User: The starting design is a 74-residue minibinder against a zinc finger CGNR domain-containing protein from Alphaproteobacteria.

Starting design: DEEDEEEMEEEFEEMLEEYKEEREEMEEEYEETLEEMRRNGASEEEIEEYEQYFRFEMMFFRIEMFMEFLDVFN

Target: MATPQDFTRWLRQASLLDLDDREALEADLVDARALRDALYRAALAIVNGEMPVPADIDGINDLAQGTPPRPQWVNGEVVHVARDGVRAALALLAGDAVGTLADAQAGRVRLCPECRMMFVDKSPAGKRRWCSSASGCGNRAKVRDHRARKAQEGSAR

Predicted complex (target, then binder):
Amino acid sequence: MATPQDFTRWLRQASLLDLDDREALEADLVDARALRDALYRAALAIVNGEMPVPADIDGINDLAQGTPPRPQWVNGEVVHVARDGVRAALALLAGDAVGTLADAQAGRVRLCPECRMMFVDKSPAGKRRWCSSASGCGNRAKVRDHRARKAQEGSAR
Amino acid sequence: DEEDEEEMEEEFEEMLEEYKEEREEMEEEYEETLEEMRRNGASEEEIEEYEQYFRFEMMFFRIEMFMEFLDVFN
């Protein structure tokens, strides 16, 4: 189970949060999970040629309207600063989600049948960034399968 | 148990390191490609199209890693 501390570490690694920013709270992680779920459902609908559920689109758009880092004059330089780094990070991720829906509509997103991860199919660099169904899904699938087995073992009573 | 928690923490740290390494590789390839395009006389429009494309590629990479993080540590 991810914790707000794990989410904070992830945000820092993704360069979405500075060390001086506040840490994520449980409510922030709840919003992150809601974003993830809404994006997955909406992208799946689009890939299947269907309309996304409006509530999923509303949820993504609501987060995407959050205030992003904005320019400030700091020590003679333009620096982009957010008043709340965690909420700005969520807004940027929601913006990414909107772009992913556009990619899905354009036919550039595929879902791996084994790991259920989304992939962009048409990179101009010619590099494929998907896992092959013949070779499995690398470490991502292995970690998910391991976690699923542990959760099942813990609930075996 | 403690062994299972340690394994999951190691897997989380490995995921973060793989994410960082792949992102750095993508950024390096991007800068190299831009430099090559400029050296070969690419137009400003061609450069802007490539910059836009790479921005979308990085966006999708970032959202993929976000989805993986929440899926793995759900």
């Amino acid at each position: 189970m991810a914790t707000p501390q794990d989410f904070t570490r992830w945000l820092r690694q993704a360069s979405l949060l500075d060390l001086d920013d506040r840490e994520a709270l449980e409510a922030d992680l709840v919003d992150a999970r809601a974003l993830r779920d809404a994006l997955y459902r909406a992208a799946l609908a689009i890939v299947n040629g269907e309309m996304p559920v409006p509530a999923d689109i509303d949820g993504i758009n609501d987060l995407a309207q959050g205030t992003p880092p904005r320019p400030q004059w700091v020590n003679g330089e333009v620096v982009h600063v957010a008043r709340d780094g965690v909420r700005a990070a969520l807004a940027l991720l929601a913006g990414d989600a909107v772009g992913t829906l556009a990619d899905a509509q354009a036919g550039r997103v595929r879902l791996c049948p084994e790991c259920r991860m989304m992939f962009v199919d048409k990179s101009p660099a010619g590099k494929r960034r998907w896992c092959s169904s013949a070779s499995g899904c690398g470490n991502r699938a292995k970690v998910r399968d391991h976690r699923a087995r542990k959760a099942q073992e813990g609930s075996a009573r | 148990d403690e062994e299972d928690e340690e394994e999951m923490e190691e897997e989380f740290e490995e995921m973060l390191e793989e994410y960082k390494e792949e992102r750095e590789e993508m950024e390096e390839e991007y800068e190299e490609t831009l430099e090559e395009m400029r050296r070969n006389g690419a137009s400003e429009e061609e450069i802007e199209e490539y910059e836009q494309y790479f921005r979308f590629e990085m966006m999708f990479f970032r959202i993929e890693m976000f989805m993986e993080f929440l899926d793995v540590f759900n």

How does the binder sit?

Model: All structures and binding outcomes here come from computation, not measurement. The binder's second helix lays F60, I63, F66, M67 and F69 across a surface that includes target W10, L39, L93 and M118, while binder R62 and D71 form salt bridges with target D96 and R36. The first helix meets target R9, W10 and Q13.

User: The first trial swaps M to F at position 67. What happens?

Model: Predicted affinity is about the same, so the starting sequence remains the working design. On the second helix, the ring rests against target R36, L39, Y40 and M118 just as methionine does, suggesting that either hydrophobic side chain fits.

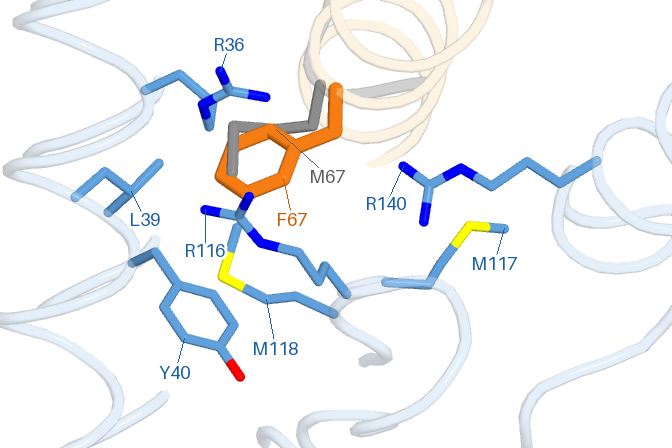
M to F at position 67 beside target R36, L39, Y40 and M118, with the old side chain gray, the new one orange and target residues blue. Throughout, dashed lines are the polar contacts of just the one model drawn; some don't hold up in repeat predictions, and the text doesn't count them.

User: And F to Y at position 69?

Model: This swap is predicted to impair binding and is dropped. Tyrosine keeps the contacts with target A2, F7 and W10 and hydrogen bonds to the F7 backbone, but loses target D6. The new bond may not repay the cost of fitting a hydroxyl into this largely nonpolar patch.

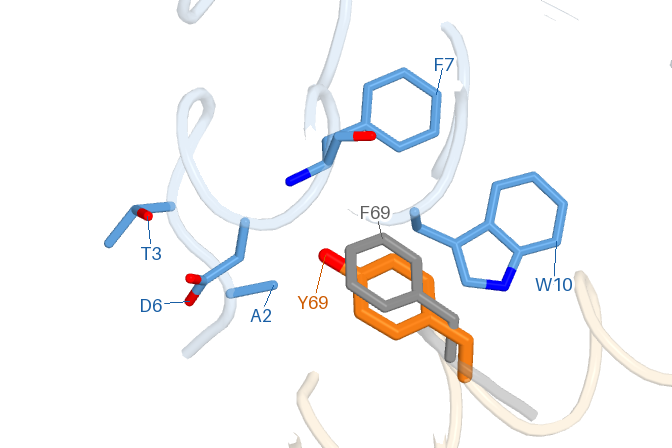
F to Y at position 69, with target A2, D6, F7 and W10.

User: What about E to Q at position 11 with E to P at position 18?

Model: Predicted affinity decreases, and neither swap stays. These first-helix positions have little contact with the target before or after, yet the binder shifts and its E13 loses a salt bridge to target R9. Proline may disturb the helix, though this trial cannot separate the swaps.

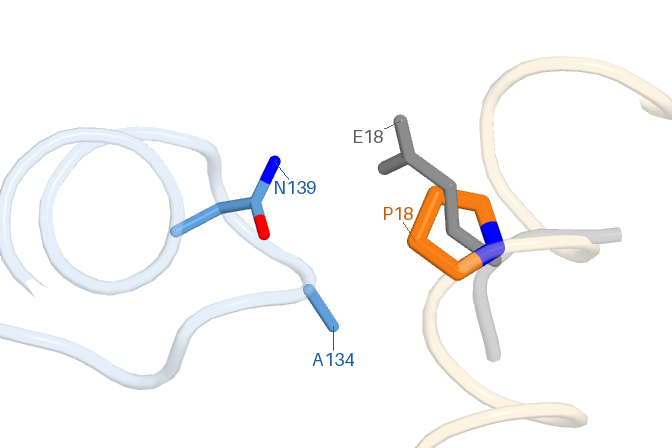
E to P at position 18, with target A134 and N139.

User: How does F to M at position 60 fare?

Model: Predicted affinity hardly changes, and F60 stays. Methionine still reaches target T100 and V120 but gives up the ring's contacts with V109, M118 and F119. Partial hydrophobic coverage of this patch appears sufficient.

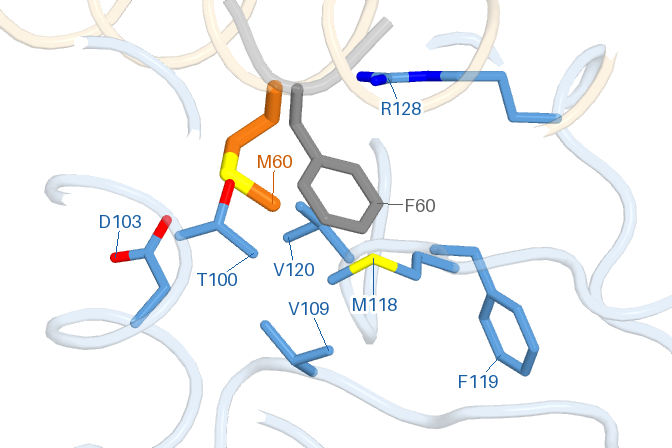
F to M at position 60, with target T100, V109, M118, F119 and V120.

User: What does M to S at position 59 do?

Model: It is predicted to improve binding, so S59 enters the working design. Methionine on the second helix lies against target D96 and G99, whereas serine hydrogen bonds to D96. A small hydroxyl is probably a better neighbor for that carboxylate. Binder I63 also gains contact with target A97, although hydrogen bonds from binder F73 and N74 are lost.

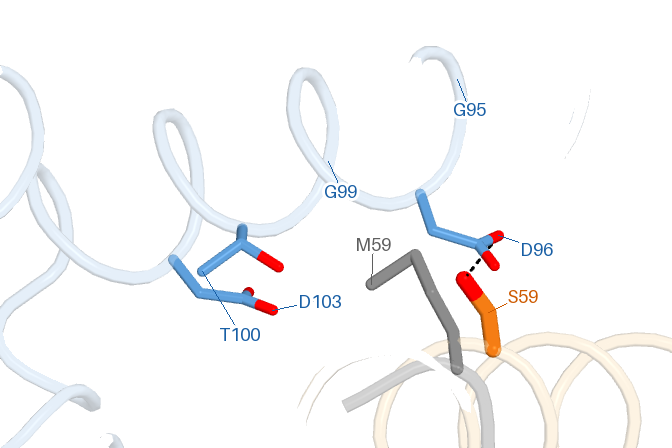
M to S at position 59, with target D96, G99 and T100.

User: Next is D to Q at position 4, together with F to P at position 61.

Model: Predicted affinity is far lower, and both are discarded. Beforehand, binder D4 forms a salt bridge with target K150 and binder F61 grazes target R129. The variant cannot be placed reliably, so its contacts are unknown. Proline within the main binding helix is a plausible cause, but removing the charge could also matter.

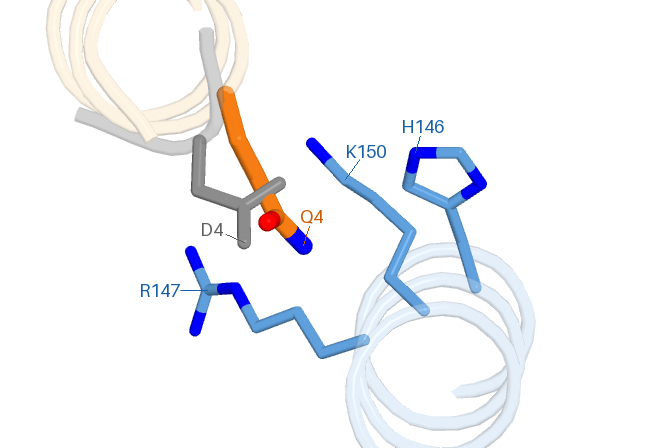
D to Q at position 4, with the variant overlaid on the earlier pose near target H146, R147 and K150.

User: What about E to Q at position 57 and D to Y at position 71?

Model: Predicted binding is essentially unchanged, so the working design stands. Both second-helix positions give up salt bridges, 57 with target K122 and 71 with target R36. Glutamine finds no lasting partner, while tyrosine leans on target R116. The bridges may be dispensable, or gains may offset losses.

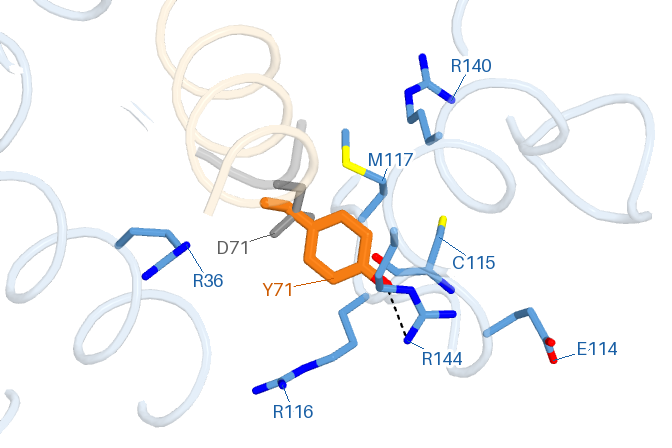
D to Y at position 71, with target R36, R116 and R140.

User: And D to N at position 71, alone?

Model: Predicted affinity increases, and N71 is carried forward. The salt bridge with target R36 gives way to contact with target R116 and a hydrogen bond to its backbone, while the backbone of binder L70 bonds to R36. Asparagine can donate a hydrogen bond where aspartate cannot, which may contribute.

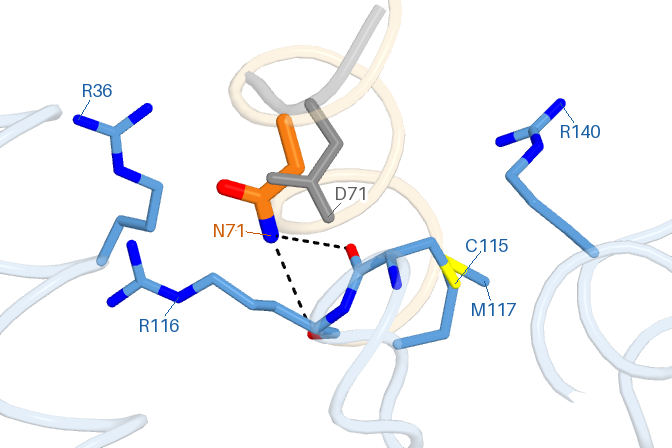
D to N at position 71, with target R36, C115 and R116.

User: What comes of F to W at position 56 with V to L at position 72?

Model: The pair is predicted to improve binding, and both join the working design. Phenylalanine only brushes target K122, but the larger tryptophan lies against target D103, V120 and K122, donating a hydrogen bond to D103. Position 72, farther along the second helix, has no stable contact either way, although neighboring N71 gains a hydrogen bond to target R36. The contacts point toward tryptophan, but neither swap is isolated.

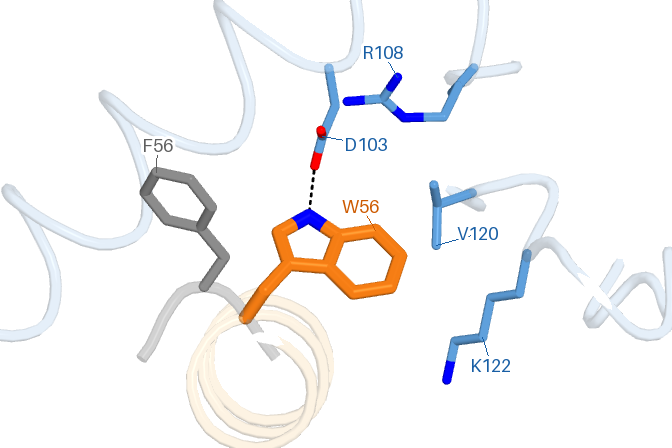
F to W at position 56, with target D103, V120 and K122.

User: How about I to R at position 63 and N to L at position 71?

Model: Predicted affinity decreases sharply, and neither is kept. Binder I63 nestles against target L39, D96 and A97, and binder N71 hydrogen bonds to target R36 and R116. No dependable arrangement emerges for the variant. Forcing a long, charged arginine into isoleucine's place is probably costly, and leucine cannot make the amide's bonds.

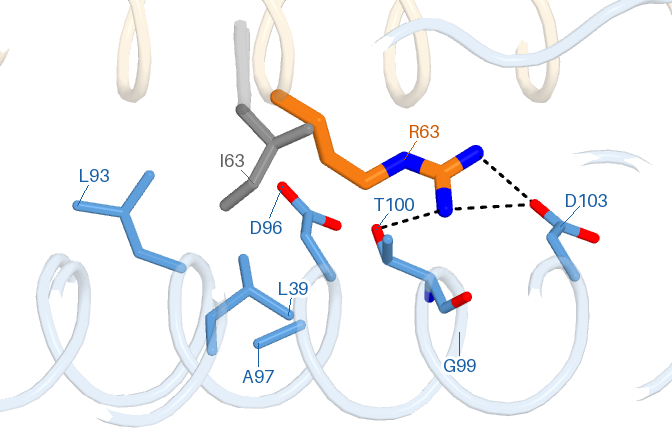
I to R at position 63, with target L39, L93, D96 and A97.

User: What does E to M at position 64 do?

Model: It leaves predicted affinity about level, so E64 stays. A salt bridge with target R129 is exchanged for nonpolar contact with target M117 and W130, apparently an even trade.

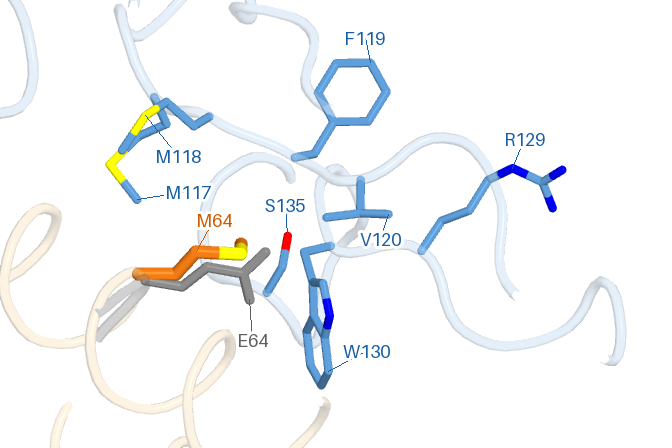
E to M at position 64, with target M117, R129 and W130.

User: And N to Q at position 71?

Model: There is little change in predicted binding, and N71 remains. The longer amide loses the hydrogen bonds to target R36 and R116 and only skims R36 and C115. Those bonds alone therefore seem insufficient to explain asparagine's advantage over aspartate.

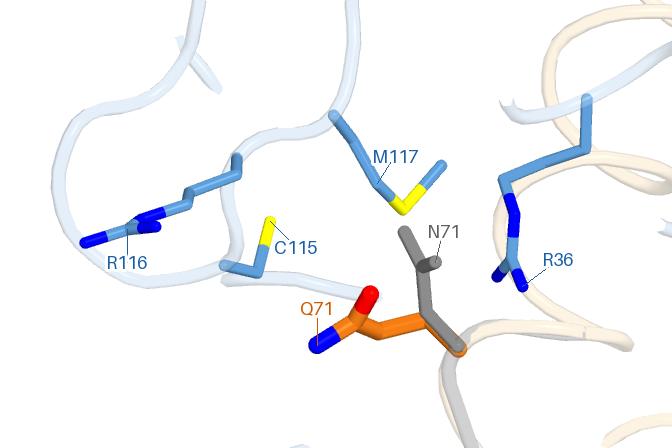
N to Q at position 71, with target R36, C115 and R116.

User: What happens with E to R at position 22 plus F to N at position 69?

Model: Together they are predicted to impair binding and are set aside. On the first helix, a salt bridge with target R129 becomes a meeting of positive charges. Asparagine at 69 keeps target W10 and gains M1 but loses D6 and F7, and the binder shifts. Repulsion, loss of the ring or both could be responsible.

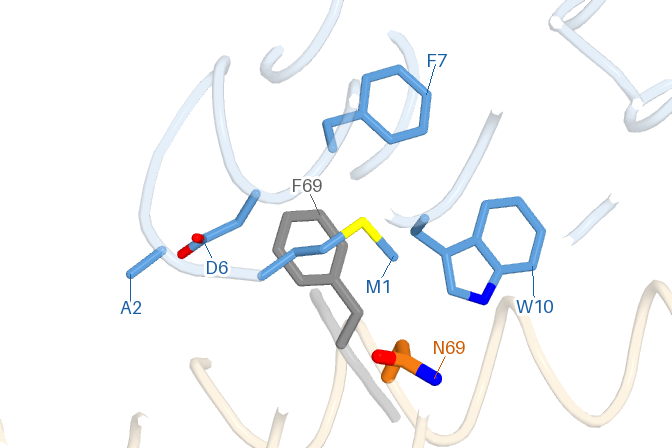
F to N at position 69, with target M1, D6, F7 and W10.

User: What about E to Q at position 11 by itself?

Model: Predicted affinity holds steady, and the swap is not adopted. Neither side chain engages the target consistently. This makes proline at 18 the likelier cause of the earlier paired loss, although the working design has changed since.

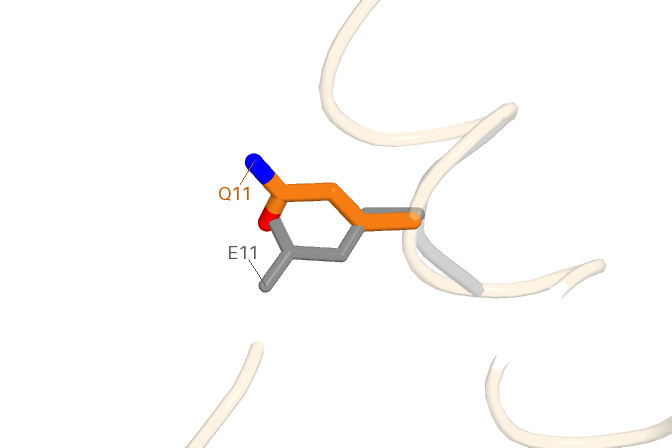
E to Q at position 11, with the old binder overlaid on the new pose and no target residue near enough to draw.

User: How do E to K at position 21 and F to L at position 66 fare?

Model: Predicted affinity is much the same, and neither is carried forward. Position 21 on the first helix has no regular partner with either charge. Leucine at 66 retains target W10 and L93 while losing A32, L35 and R36, so a smaller hydrophobic residue seems adequate.

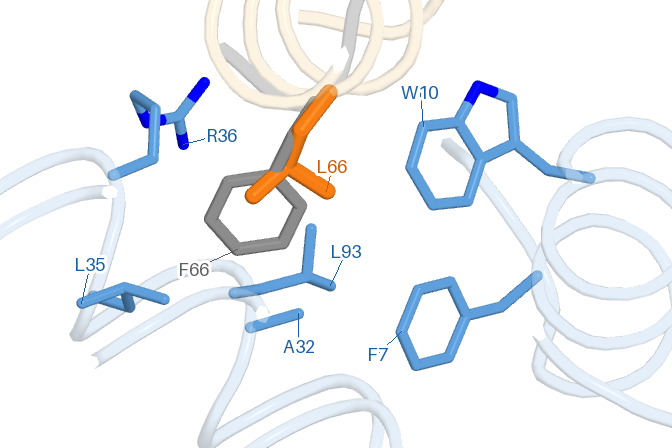
F to L at position 66, with target W10, A32, L35, R36 and L93.

User: And F to H at position 66 with M to I at position 67?

Model: These swaps are predicted to impair binding severely, so both are dropped. Histidine keeps target W10, A32 and L93 and bonds to the A32 backbone, but loses L35 and R36. Isoleucine keeps target R36 and M118 and exchanges Y40 for M117. Since leucine at 66 sheds similar contacts without evident cost, histidine's polarity or isoleucine's branched shape is the likelier problem.

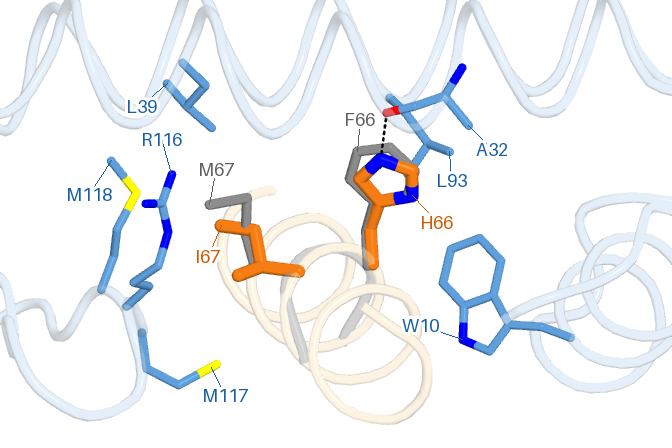
F to H at position 66 and M to I at position 67, with target W10, A32, L39, L93 and M118.

User: What does E to S at position 14 do?

Model: Predicted binding is practically unaffected, and E14 stays. Neither residue at this first-helix position makes a persistent contact with the target.

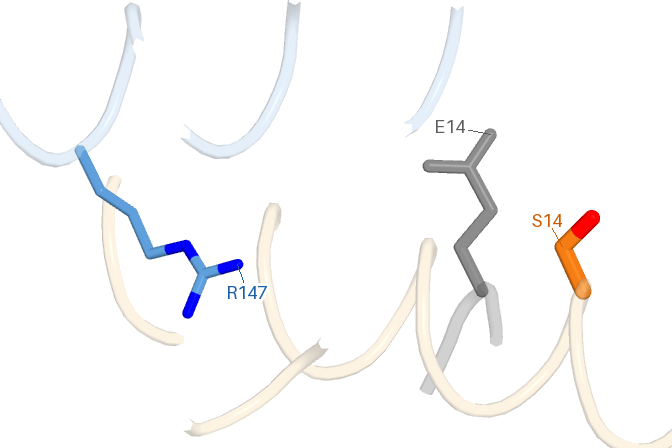
E to S at position 14, with target R147.

User: What about R to Q at position 23 with M to F at position 67?

Model: Predicted affinity is higher, and both enter the working design. On the first helix, glutamine gives up arginine's hydrogen bonds to target Q13 and S15, leaving only glancing contact. Phenylalanine keeps target R36, Y40 and M118 and adds L39 and M117. Fuller packing may help, but that swap alone is neutral in the starting design, so the gain could depend on Q23 or the intervening swaps.

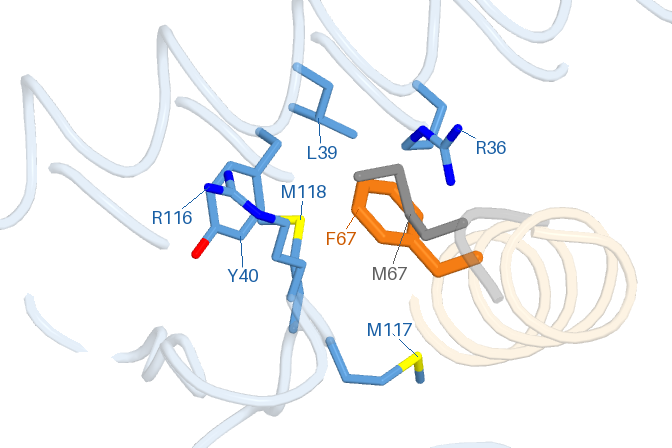
M to F at position 67, with target R36, L39, Y40, M117 and M118.

User: And E to P at position 22 with E to A at position 68?

Model: Predicted affinity is lower, so neither stays. Proline loses a faint contact with target R129, and nearby binder Y19 loses target W10 and Q13, perhaps because the first helix distorts. Glutamate at 68 rests against target M117 and N139, whereas alanine scarcely reaches M117 and R140. Either swap could contribute.

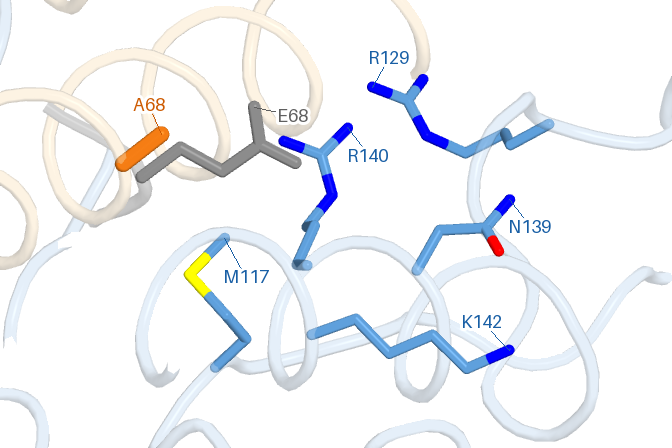
E to A at position 68, with target M117, N139 and R140.

User: Which design is best overall?

Model: It is the working design carrying Q23, W56, S59, F67, N71 and L72. Its predicted affinity is far higher than the starting design's, and its interface is modelled with confidence.

Final design: DEEDEEEMEEEFEEMLEEYKEEQEEMEEEYEETLEEMRRNGASEEEIEEYEQYFRWEMSFFRIEMFFEFLNLFN

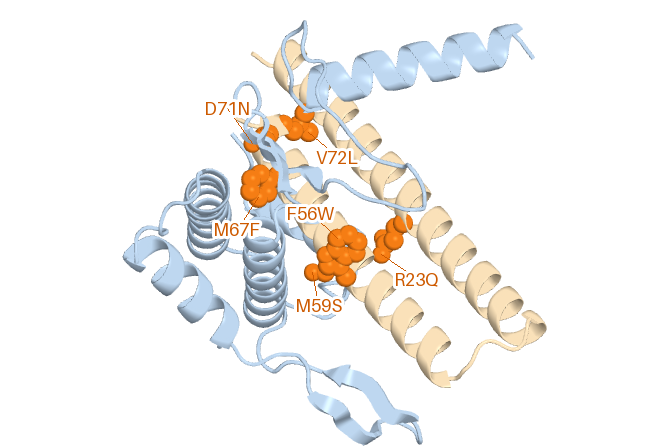
The whole final complex, with the target pale blue, the binder pale orange and side chains that differ from the start as orange spheres.

User: What does this target want from a binder?

Model: The predictions favor a helix with a hydrophobic face at binder positions 60, 63, 66, 67 and 69. Phenylalanine is preferred at 69, against target F7 and W10, and isoleucine suits 63, beside target L39. Position 60 accepts phenylalanine or methionine, 66 phenylalanine or leucine, and 67 methionine or phenylalanine.

Around that face, they favor uncharged hydrogen bond donors: serine at 59 by target D96, asparagine or glutamine at 71 near target R36, and tryptophan at 56 by target D103, though the evidence for tryptophan is shared with leucine at 72. Extra hydrogen bonds or contacts do not by themselves guarantee higher predicted affinity.

The predictions disfavor tyrosine at 69. With less certainty, because these swaps come in pairs, they also argue against proline in either helix, positive charge at 22 facing target R129, and polar or charged side chains at 63, 66 and 69.